Swapping residues in a minibinder against an Ancylomarina DUF386 protein

A tyrosine on a strand, with a phenylalanine two positions along, marks the site on our target, a DUF386 domain-containing protein from Ancylomarina. A 70-residue helical minibinder lies against this aromatic pair and the surrounding strands and loops. The structures and binding effects described here all come from prediction rather than measurement.

Target sequence: MIIDKIENLNIYKNLSDRLAKGIEYINNSDFSKIDLGTYQIEGDDVFAMVQEYNTRKIEDCKLEGHSKYIDIQYLIAGEEHIGLTSKTNQELEVRNDEGDYAFYKGDSTLFKFDQAVFGIFFPDDLHMPCVGLNQISKVRKVVVKVRI

Starting binder: GRPLTEQERVLLAELEELLEEARRNPREDAGRKIRRASRVMYQFYTIVDDPDVAQRARRIAAEILEALRQ

Folding the sequences together gives this model.
């Protein structure tokens, strides 16, 4: 997993051509002019979801993983905590192969995300987004999906 | 219920568009339509909090799958 300052995002373009396309999408987008929805960058291989939601109590959040896609997650507005842990022996609760998601039981370490940082989560990087600790916060987020 | 949030409205509209496409051309790119619907349902399960909206979404998703069996 990668958590870094947004000004360092370009360093990670060298990991793959598809990841570079996802990073360029974030760099070249004016998110103040982009509505909620799903946007194709390169067919099904690279696409973005622009989302908006309120944070929740930790007990209402789900620990999730993806097996076919890398996530690039950047908070356009607001703040949340994301629980992070490496996939090892967690109990699988739900799997949907068509949607490329699974939910797990397990502990995680909370990191605060806002406009200063981004996350890149590979298939073995389980993540639990949407966490609000002291108060509910409205979040606007872009998630770029990059096919392995 | 309450009025839909912008996020809920956008996700439901995507499912309704997929249903229309599935009914019009059930054999064209059926696998891609299933994946798109599953990705929308993923968002309902993770970022949408209202169970009535989620149930509405599940009903539309079931109609998409039925239409694709044609």
């Amino acid at each position: 997993m990668i958590i870094d300052k947004i000004e360092n995002l370009n360093i990670y373009k060298n990991l793959s051509d598809r990841l570079a396309k996802g990073i360029e999408y974030i760099n070249n987008s004016d998110f103040s002019k982009i509505d909620l929805g799903t946007y194709q960058i390169e067919g099904d291989d690279v696409f973005a979801m622009v989302q908006e939601y309120n944070t929740r109590k930790i007990e209402d959040c789900k620990l999730e993983g993806h097996s076919k896609y890398i996530d690039i997650q950047y908070l356009i507005a607001g703040e949340e905590h994301i629980g992070l842990t490496s996939k090892t022996n967690q109990e699988l609760e739900v799997r949907n192969d068509e949607g490329d998601y699974a939910f797990y039981k397990g502990d995680s370490t909370l990191f605060k995300f806002d406009q200063a940082v981004f996350g890149i989560f590979f298939p073995d990087d389980l993540h639990m987004p949407c966490v609000g600790l002291n108060q509910i916060s409205k979040v606007r987020k872009v998630v770029v999906k990059v096919r392995i | 219920g309450r009025p839909l949030t912008e996020q809920e409205r956008v996700l439901l509209a995507e499912l309704e568009e997929l249903l229309e496409e599935a009914r019009r051309n059930p054999r064209e790119d059926a696998g891609r339509k299933i994946r798109r619907a599953s990705r929308v349902m993923y968002q309902f399960y993770t970022i949408v909090d209202d169970p009535d909206v989620a149930q509405r979404a599940r009903r539309i998703a079931a109609e998409i799958l039925e239409a694709l069996r044609q």

Helix 2 of the binder makes most of the starting interface, running from target D44 and E98, past the aromatic pair Y101 and F103, to Y53 and R56. Helix 1 leans on target L36. Each mutant is built on and compared with the best design so far, which we call the reference.

1. Swapping Q to N at position 43, in helix 2, is predicted to be worse than the reference. The shorter amide still hydrogen-bonds to target Q51 but no longer packs on target M49, and binder R35 and R39 lose their salt bridges to target D44. Glutamine's extra reach probably matters, and we keep it.

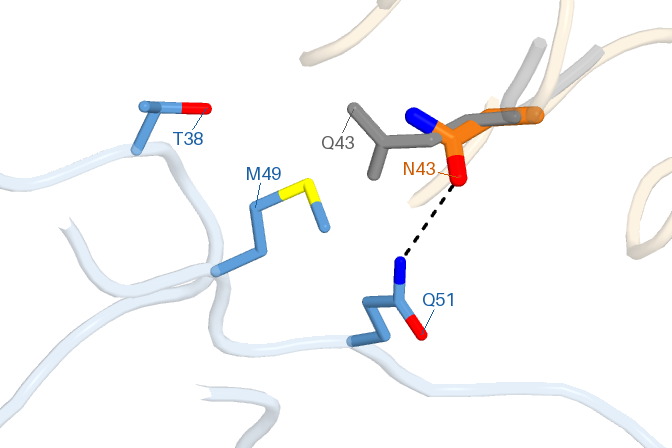
Q to N at position 43 with target T38, M49 and Q51; in the close-ups, old side chains are gray, new ones orange and target residues blue. Dashes in these pictures mark polar contacts in a single prediction; a bond that most other predictions lack is treated as absent in the text.

2. Predicted affinity drops sharply with I to N at position 47, at the end of helix 2. Isoleucine packs on target Q51 and Y53, whereas the mutant cannot be placed reliably, so its contacts are unknown. A small polar amide is presumably a poor substitute for a hydrocarbon against a tyrosine ring. The swap is dropped.

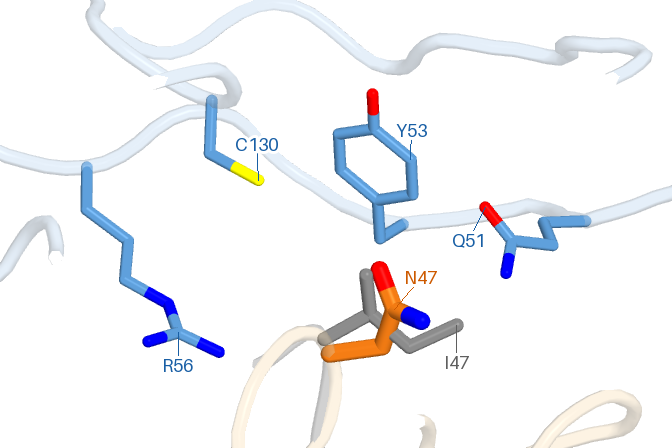
I to N at position 47, overlaid on the earlier pose, with target Q51, Y53, R56 and C130.

3. After E to Q at position 14 and R to Y at position 35, modelled binding is far worse. Position 14, in helix 1, only grazes the target either way. In helix 2, R35 pairs with target D44 and packs on E98; tyrosine instead packs on target D44, F47, Y69 and G99. It also hydrogen-bonds to Y69, which binder R39 stops doing. Binder R36 picks up a salt bridge to target D44, so lost charge pairing is an incomplete explanation. Neither swap stays.

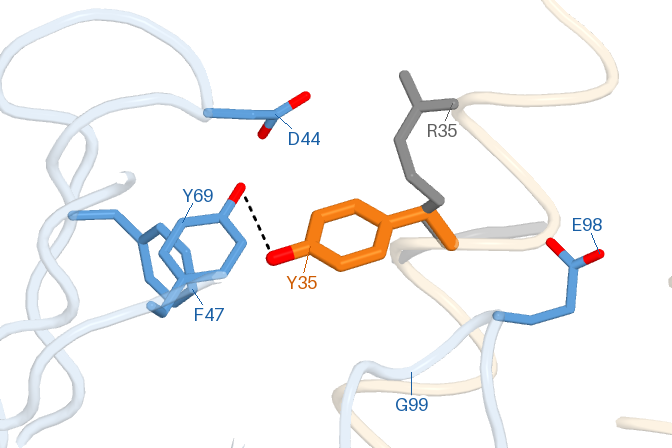
R to Y at position 35 with target D44, F47, Y69, E98 and G99.

4. With Y to Q at position 45 and I to Q at position 47, the computed grip is much looser. The binder shifts: position 45 leaves target Y101 and F103 for L15, and position 47 loses steady contact altogether. Polar links from binder Q7 and R39 go too. Given mutant 2, the amide at 47 is a reasonable suspect, though it is not isolated here. The reference stands.

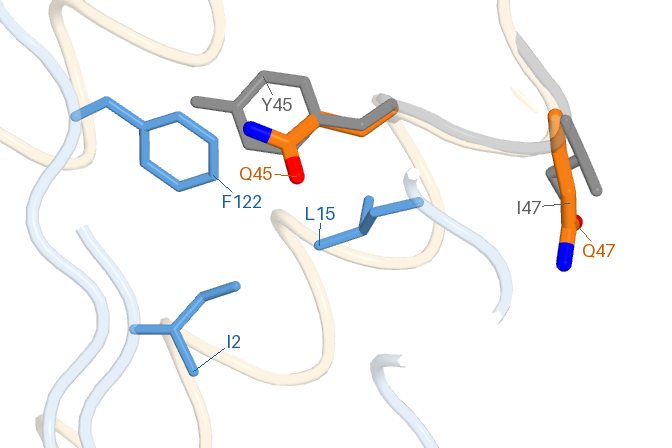
Y to Q at position 45 and I to Q at position 47, with the earlier binder overlaid on the new pose, and target I2, L15 and F122.

5. The mutant with R to Q at position 39 and Y to L at position 42 is predicted to be far worse. It yields no trustworthy pose. In the reference, these helix 2 residues are well connected: R39 engages target D44, F47 and Y69, while Y42 hydrogen-bonds to target E64 and packs on H66 and Y101. Leucine cannot offer that hydrogen bond, which may contribute. We discard the pair.

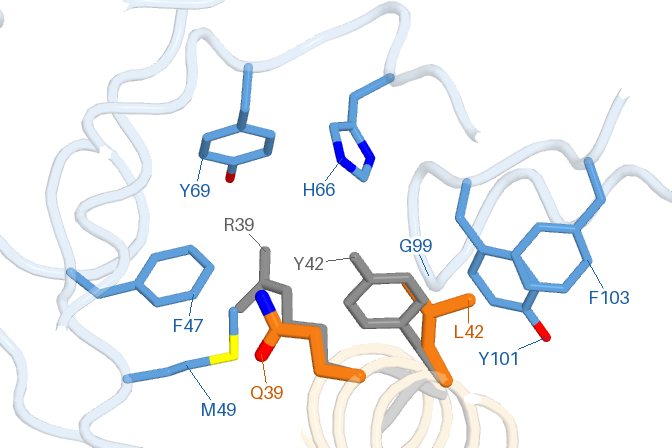
R to Q at position 39 and Y to L at position 42, overlaid on the earlier pose, with target F47, M49, H66, Y69, G99, Y101 and F103.

6. Expected affinity increases with S to D at position 38, in helix 2. Serine packs on target E98, and aspartate keeps that contact while also reaching target N96. An acid beside a glutamate looks unpromising, but the added contact with an amide, a natural partner for a carboxylate, seems to outweigh any repulsion. This becomes the reference.

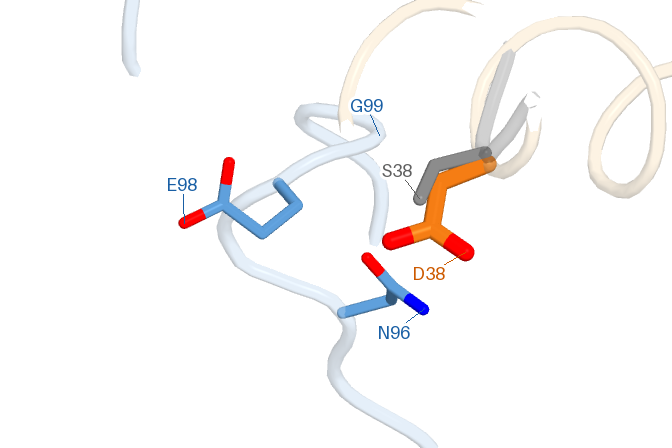
S to D at position 38 with target N96, E98 and G99.

7. With E to I at position 6 and R to Y at position 35, predicted binding falls far below the reference. Isoleucine keeps helix 1 on target L36 and removes an acid near target E52, which looks harmless. Tyrosine gives up arginine's contacts with target D44 and E98 for a hydrogen bond to Y69, while binder R39 loses its polar links to D44 and Y69. That disruption may outweigh a new hydrogen bond from binder D38 to target N96. Both swaps are dropped.

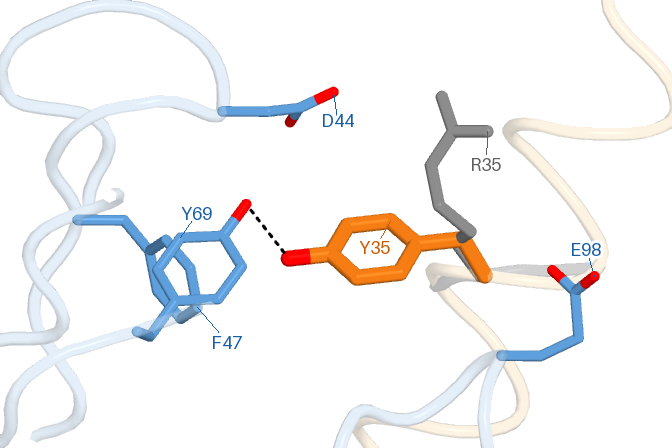
R to Y at position 35 with target D44, F47, Y69 and E98.

8. The modelled grip is far looser with E to D at position 14 and D to R at position 49. Binder E14 just brushes target T38, and binder D49, in the loop after helix 2, rests on target R56. Putting arginine against arginine could be repulsive, but without a dependable pose for the mutant this remains a guess. The reference is unchanged.

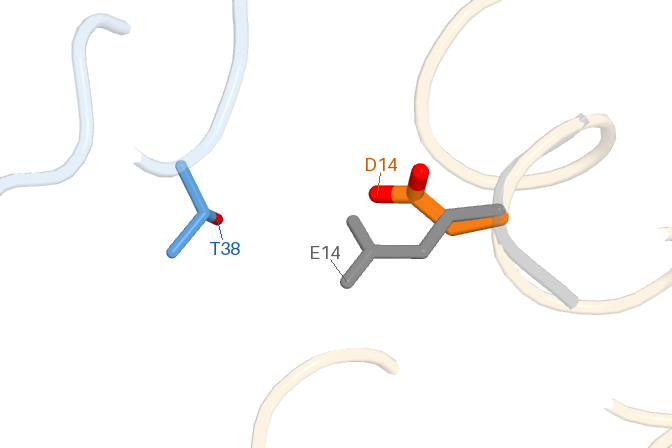
E to D at position 14, overlaid on the earlier pose, with target T38.

9. Combining R to W at position 39 with I to G at position 47 gives a much worse prediction. Tryptophan replaces arginine's polar links with broad packing on target D44, F47, Y69 and G99, and binder E14 and R36 gain polar contacts. Glycine, however, hardly reaches target Y53 and R56, and binder R35 leaves target E98. Lost packing at 47 is the likelier cost, in keeping with mutant 2. We keep neither.

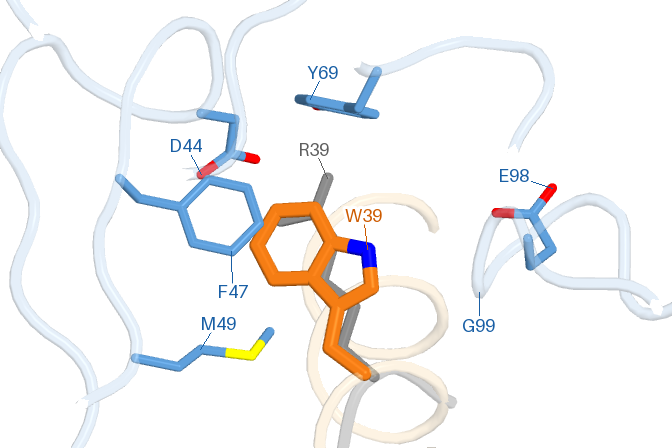
R to W at position 39 with target D44, F47, M49, Y69, E98 and G99.

10. Computed affinity decreases steeply with R to Q at position 35 and Q to R at position 43. Glutamine at 35 only skims target D44 and E98, without the salt bridge. Arginine at 43 still packs on target M49 but hydrogen-bonds to T38 instead of Q51. Either loss could matter, and the pair is set aside.

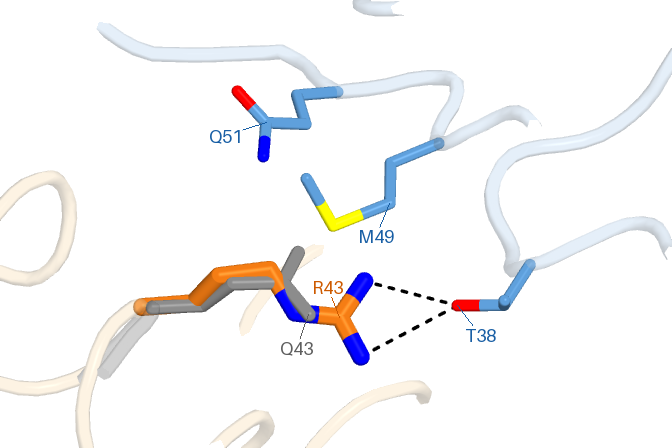
Q to R at position 43 with target T38, M49 and Q51.

11. Binding after R to Q at position 39 and L to R at position 65 is predicted to improve. The contacts do not explain it well. Glutamine packs on target G99 in place of arginine's wider network, and position 65, in helix 3, has no steady contact before or after. Binder R32 moves onto target D44 and binder R36 onto target T38, while binder R35 loses its salt bridge. Both swaps enter the reference, which also casts more suspicion on the leucine in mutant 5.

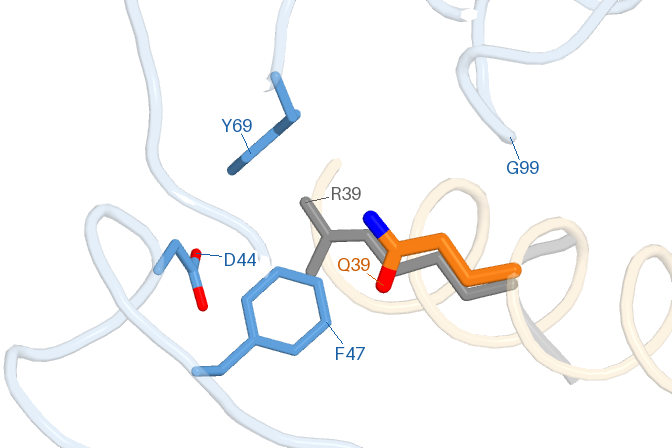
R to Q at position 39 with target D44, F47, Y69 and G99.

12. With E to V at position 6 and R to Y at position 35, the expected grip is looser. Valine still packs on target L36. Tyrosine leaves target E98 for F47, Y69 and G99, and binder D38 stops packing on E98 while its charge sits close by. Binder R65 gains a salt bridge to that glutamate, apparently too little compensation. The reference holds.

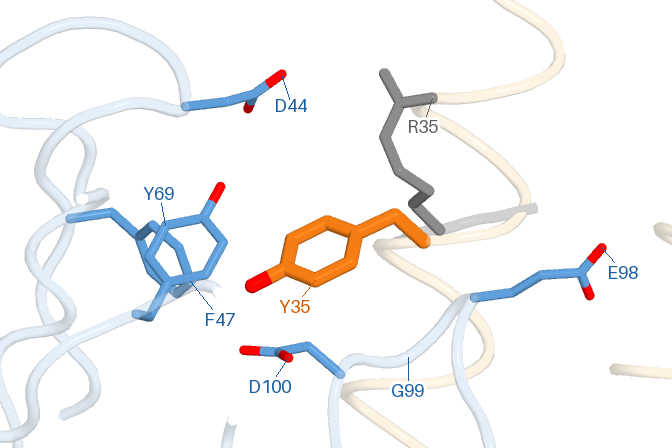
R to Y at position 35 with target D44, F47, Y69, E98, G99 and D100.

13. The swap of E to R at position 6 is predicted to be about equivalent to the reference. Packing on target L36 persists. Arginine escapes the like charge of target E52 and pairs with target D35, but now approaches target R140, so the effects may cancel. We stay with glutamate.

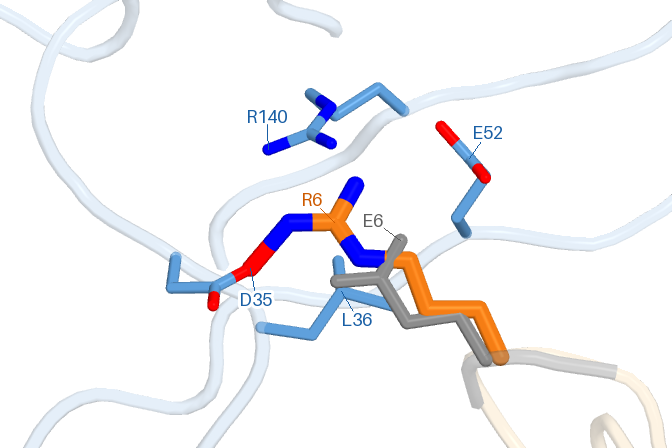
E to R at position 6 with target D35, L36, E52 and R140.

14. Predicted affinity rises with Q to W at position 39 and Y to H at position 42. Where glutamine packs only on target G99, tryptophan also covers D44, F47 and Y69, a good match of ring to aromatic surface. Histidine preserves the hydrogen bond to target E64 and the packing on Y101, trading H66 for F103. Binder R35 and R36 now pair with target D44 in place of binder R32, and binder E14 bonds to the backbone of target T38. The swaps share the credit and form the new reference.

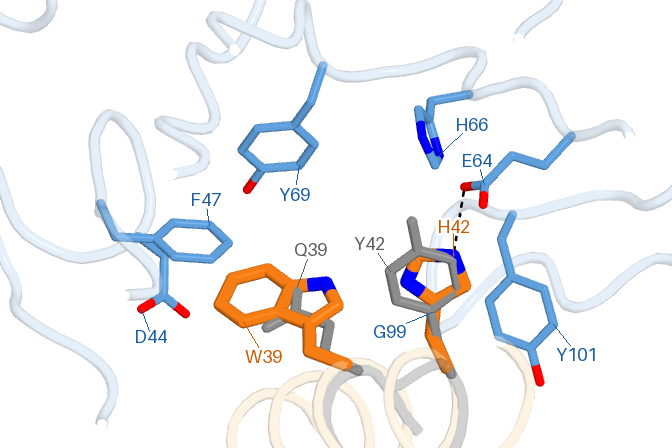
Q to W at position 39 and Y to H at position 42 with target D44, F47, E64, H66, Y69, G99 and Y101.

15. After R to Y at position 35 and Q to Y at position 43, computed binding is much worse. Tyrosine at 35 again lies on target F47, Y69 and G99, and neither it nor binder R36 can be seen pairing with target D44. Tyrosine at 43 abandons target M49 and Q51, scarcely contacting E52 and Y53. The added rings seem a poor trade for these polar links, and both are dropped.

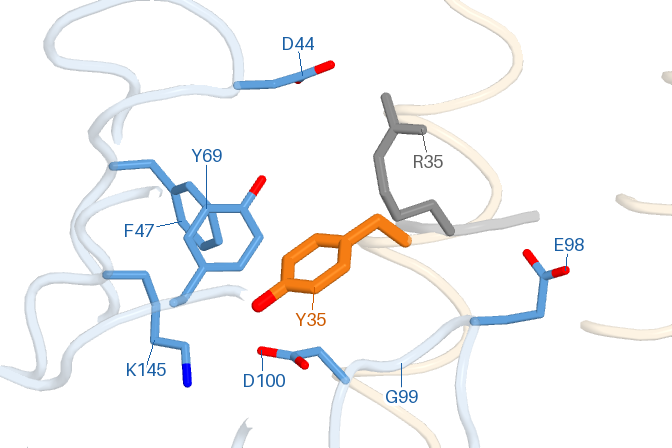
R to Y at position 35 with target D44, F47, Y69, E98, G99, D100 and K145.

16. With I to M at position 34, in helix 2, the modelled grip is essentially unchanged. Either side chain packs on target E98, and binder R35 regains its contact there too. A similarly sized hydrophobic group appears to do the same job, so isoleucine remains.

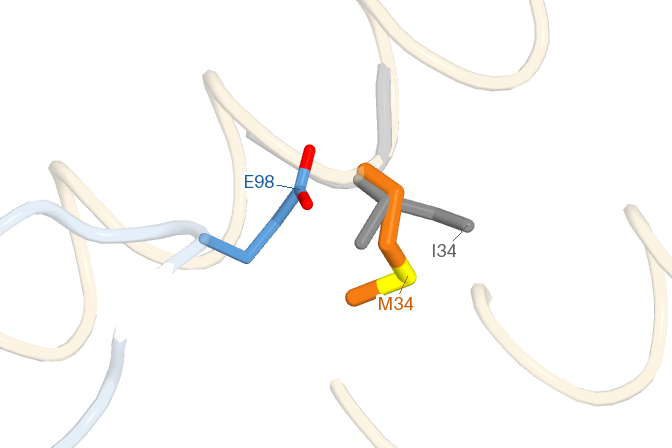
I to M at position 34 with target E98.

17. The mutant with Y to D at position 45 and I to L at position 47 is predicted to match the reference. Leucine preserves the packing on target Q51 and Y53 and the backbone bond to R56. Aspartate keeps the backbone bond to target K62, still touches Y101 and F103, and adds a hydrogen bond to Y101. Binder H42 and T46 leave target F103, while T46 bonds to target E64. Gains and losses seem to balance, and the reference stays.

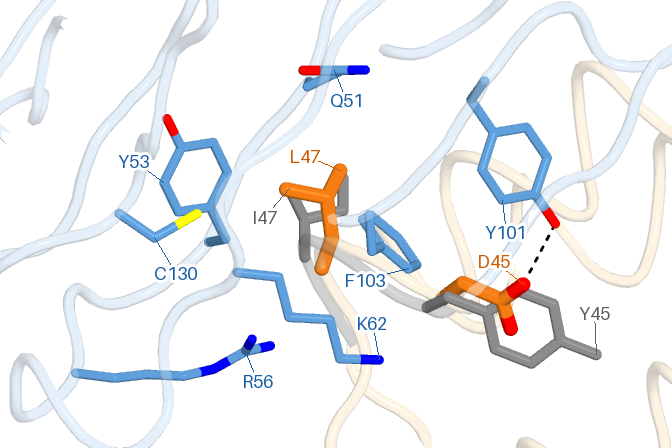
Y to D at position 45 and I to L at position 47 with target Q51, Y53, R56, K62, Y101, F103 and C130.

The best design overall is mutant 14, carrying D38, W39, H42 and R65. It is predicted to bind far better than the start, with a confidently modelled interface.

Final binder: GRPLTEQERVLLAELEELLEEARRNPREDAGRKIRRADWVMHQFYTIVDDPDVAQRARRIAAEIREALRQ

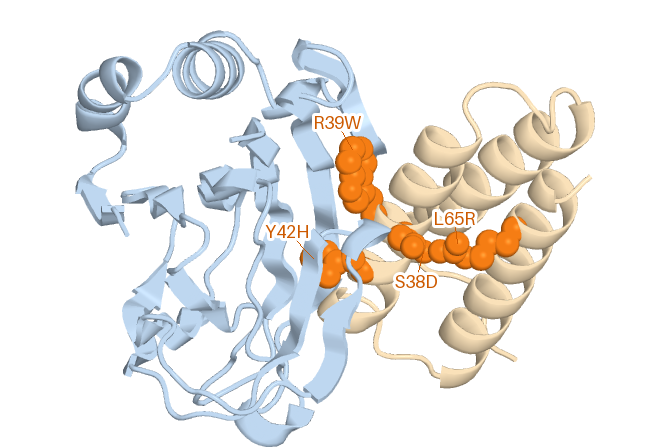
The final complex, with the target pale blue, the binder pale orange and side chains that differ from the start as orange spheres.

For this target, the predictions favor an interface carried by helix 2. Binder position 47 wants a branched hydrophobic side chain against target Q51 and Y53, and position 43 a glutamine that spans target M49 and Q51. Aspartate at 38, beside target N96, is the only gain traced to a single swap. Tryptophan at 39 over target F47 and Y69 is favored together with histidine at 42, where a polar ring can bond to target E64 and pack on Y101. Arginines at 35 and 36 suit target D44. Positions 6, 34 and 45 appear more forgiving, and any role of binder R65 is unresolved.

The predictions argue against amides or glycine at 47 and against shortening or enlarging glutamine at 43. They also warn against tyrosine at 35, leucine at 42 and arginine at 49, though these appear only alongside other swaps. Added packing does not seem enough when it disturbs the polar contacts around it.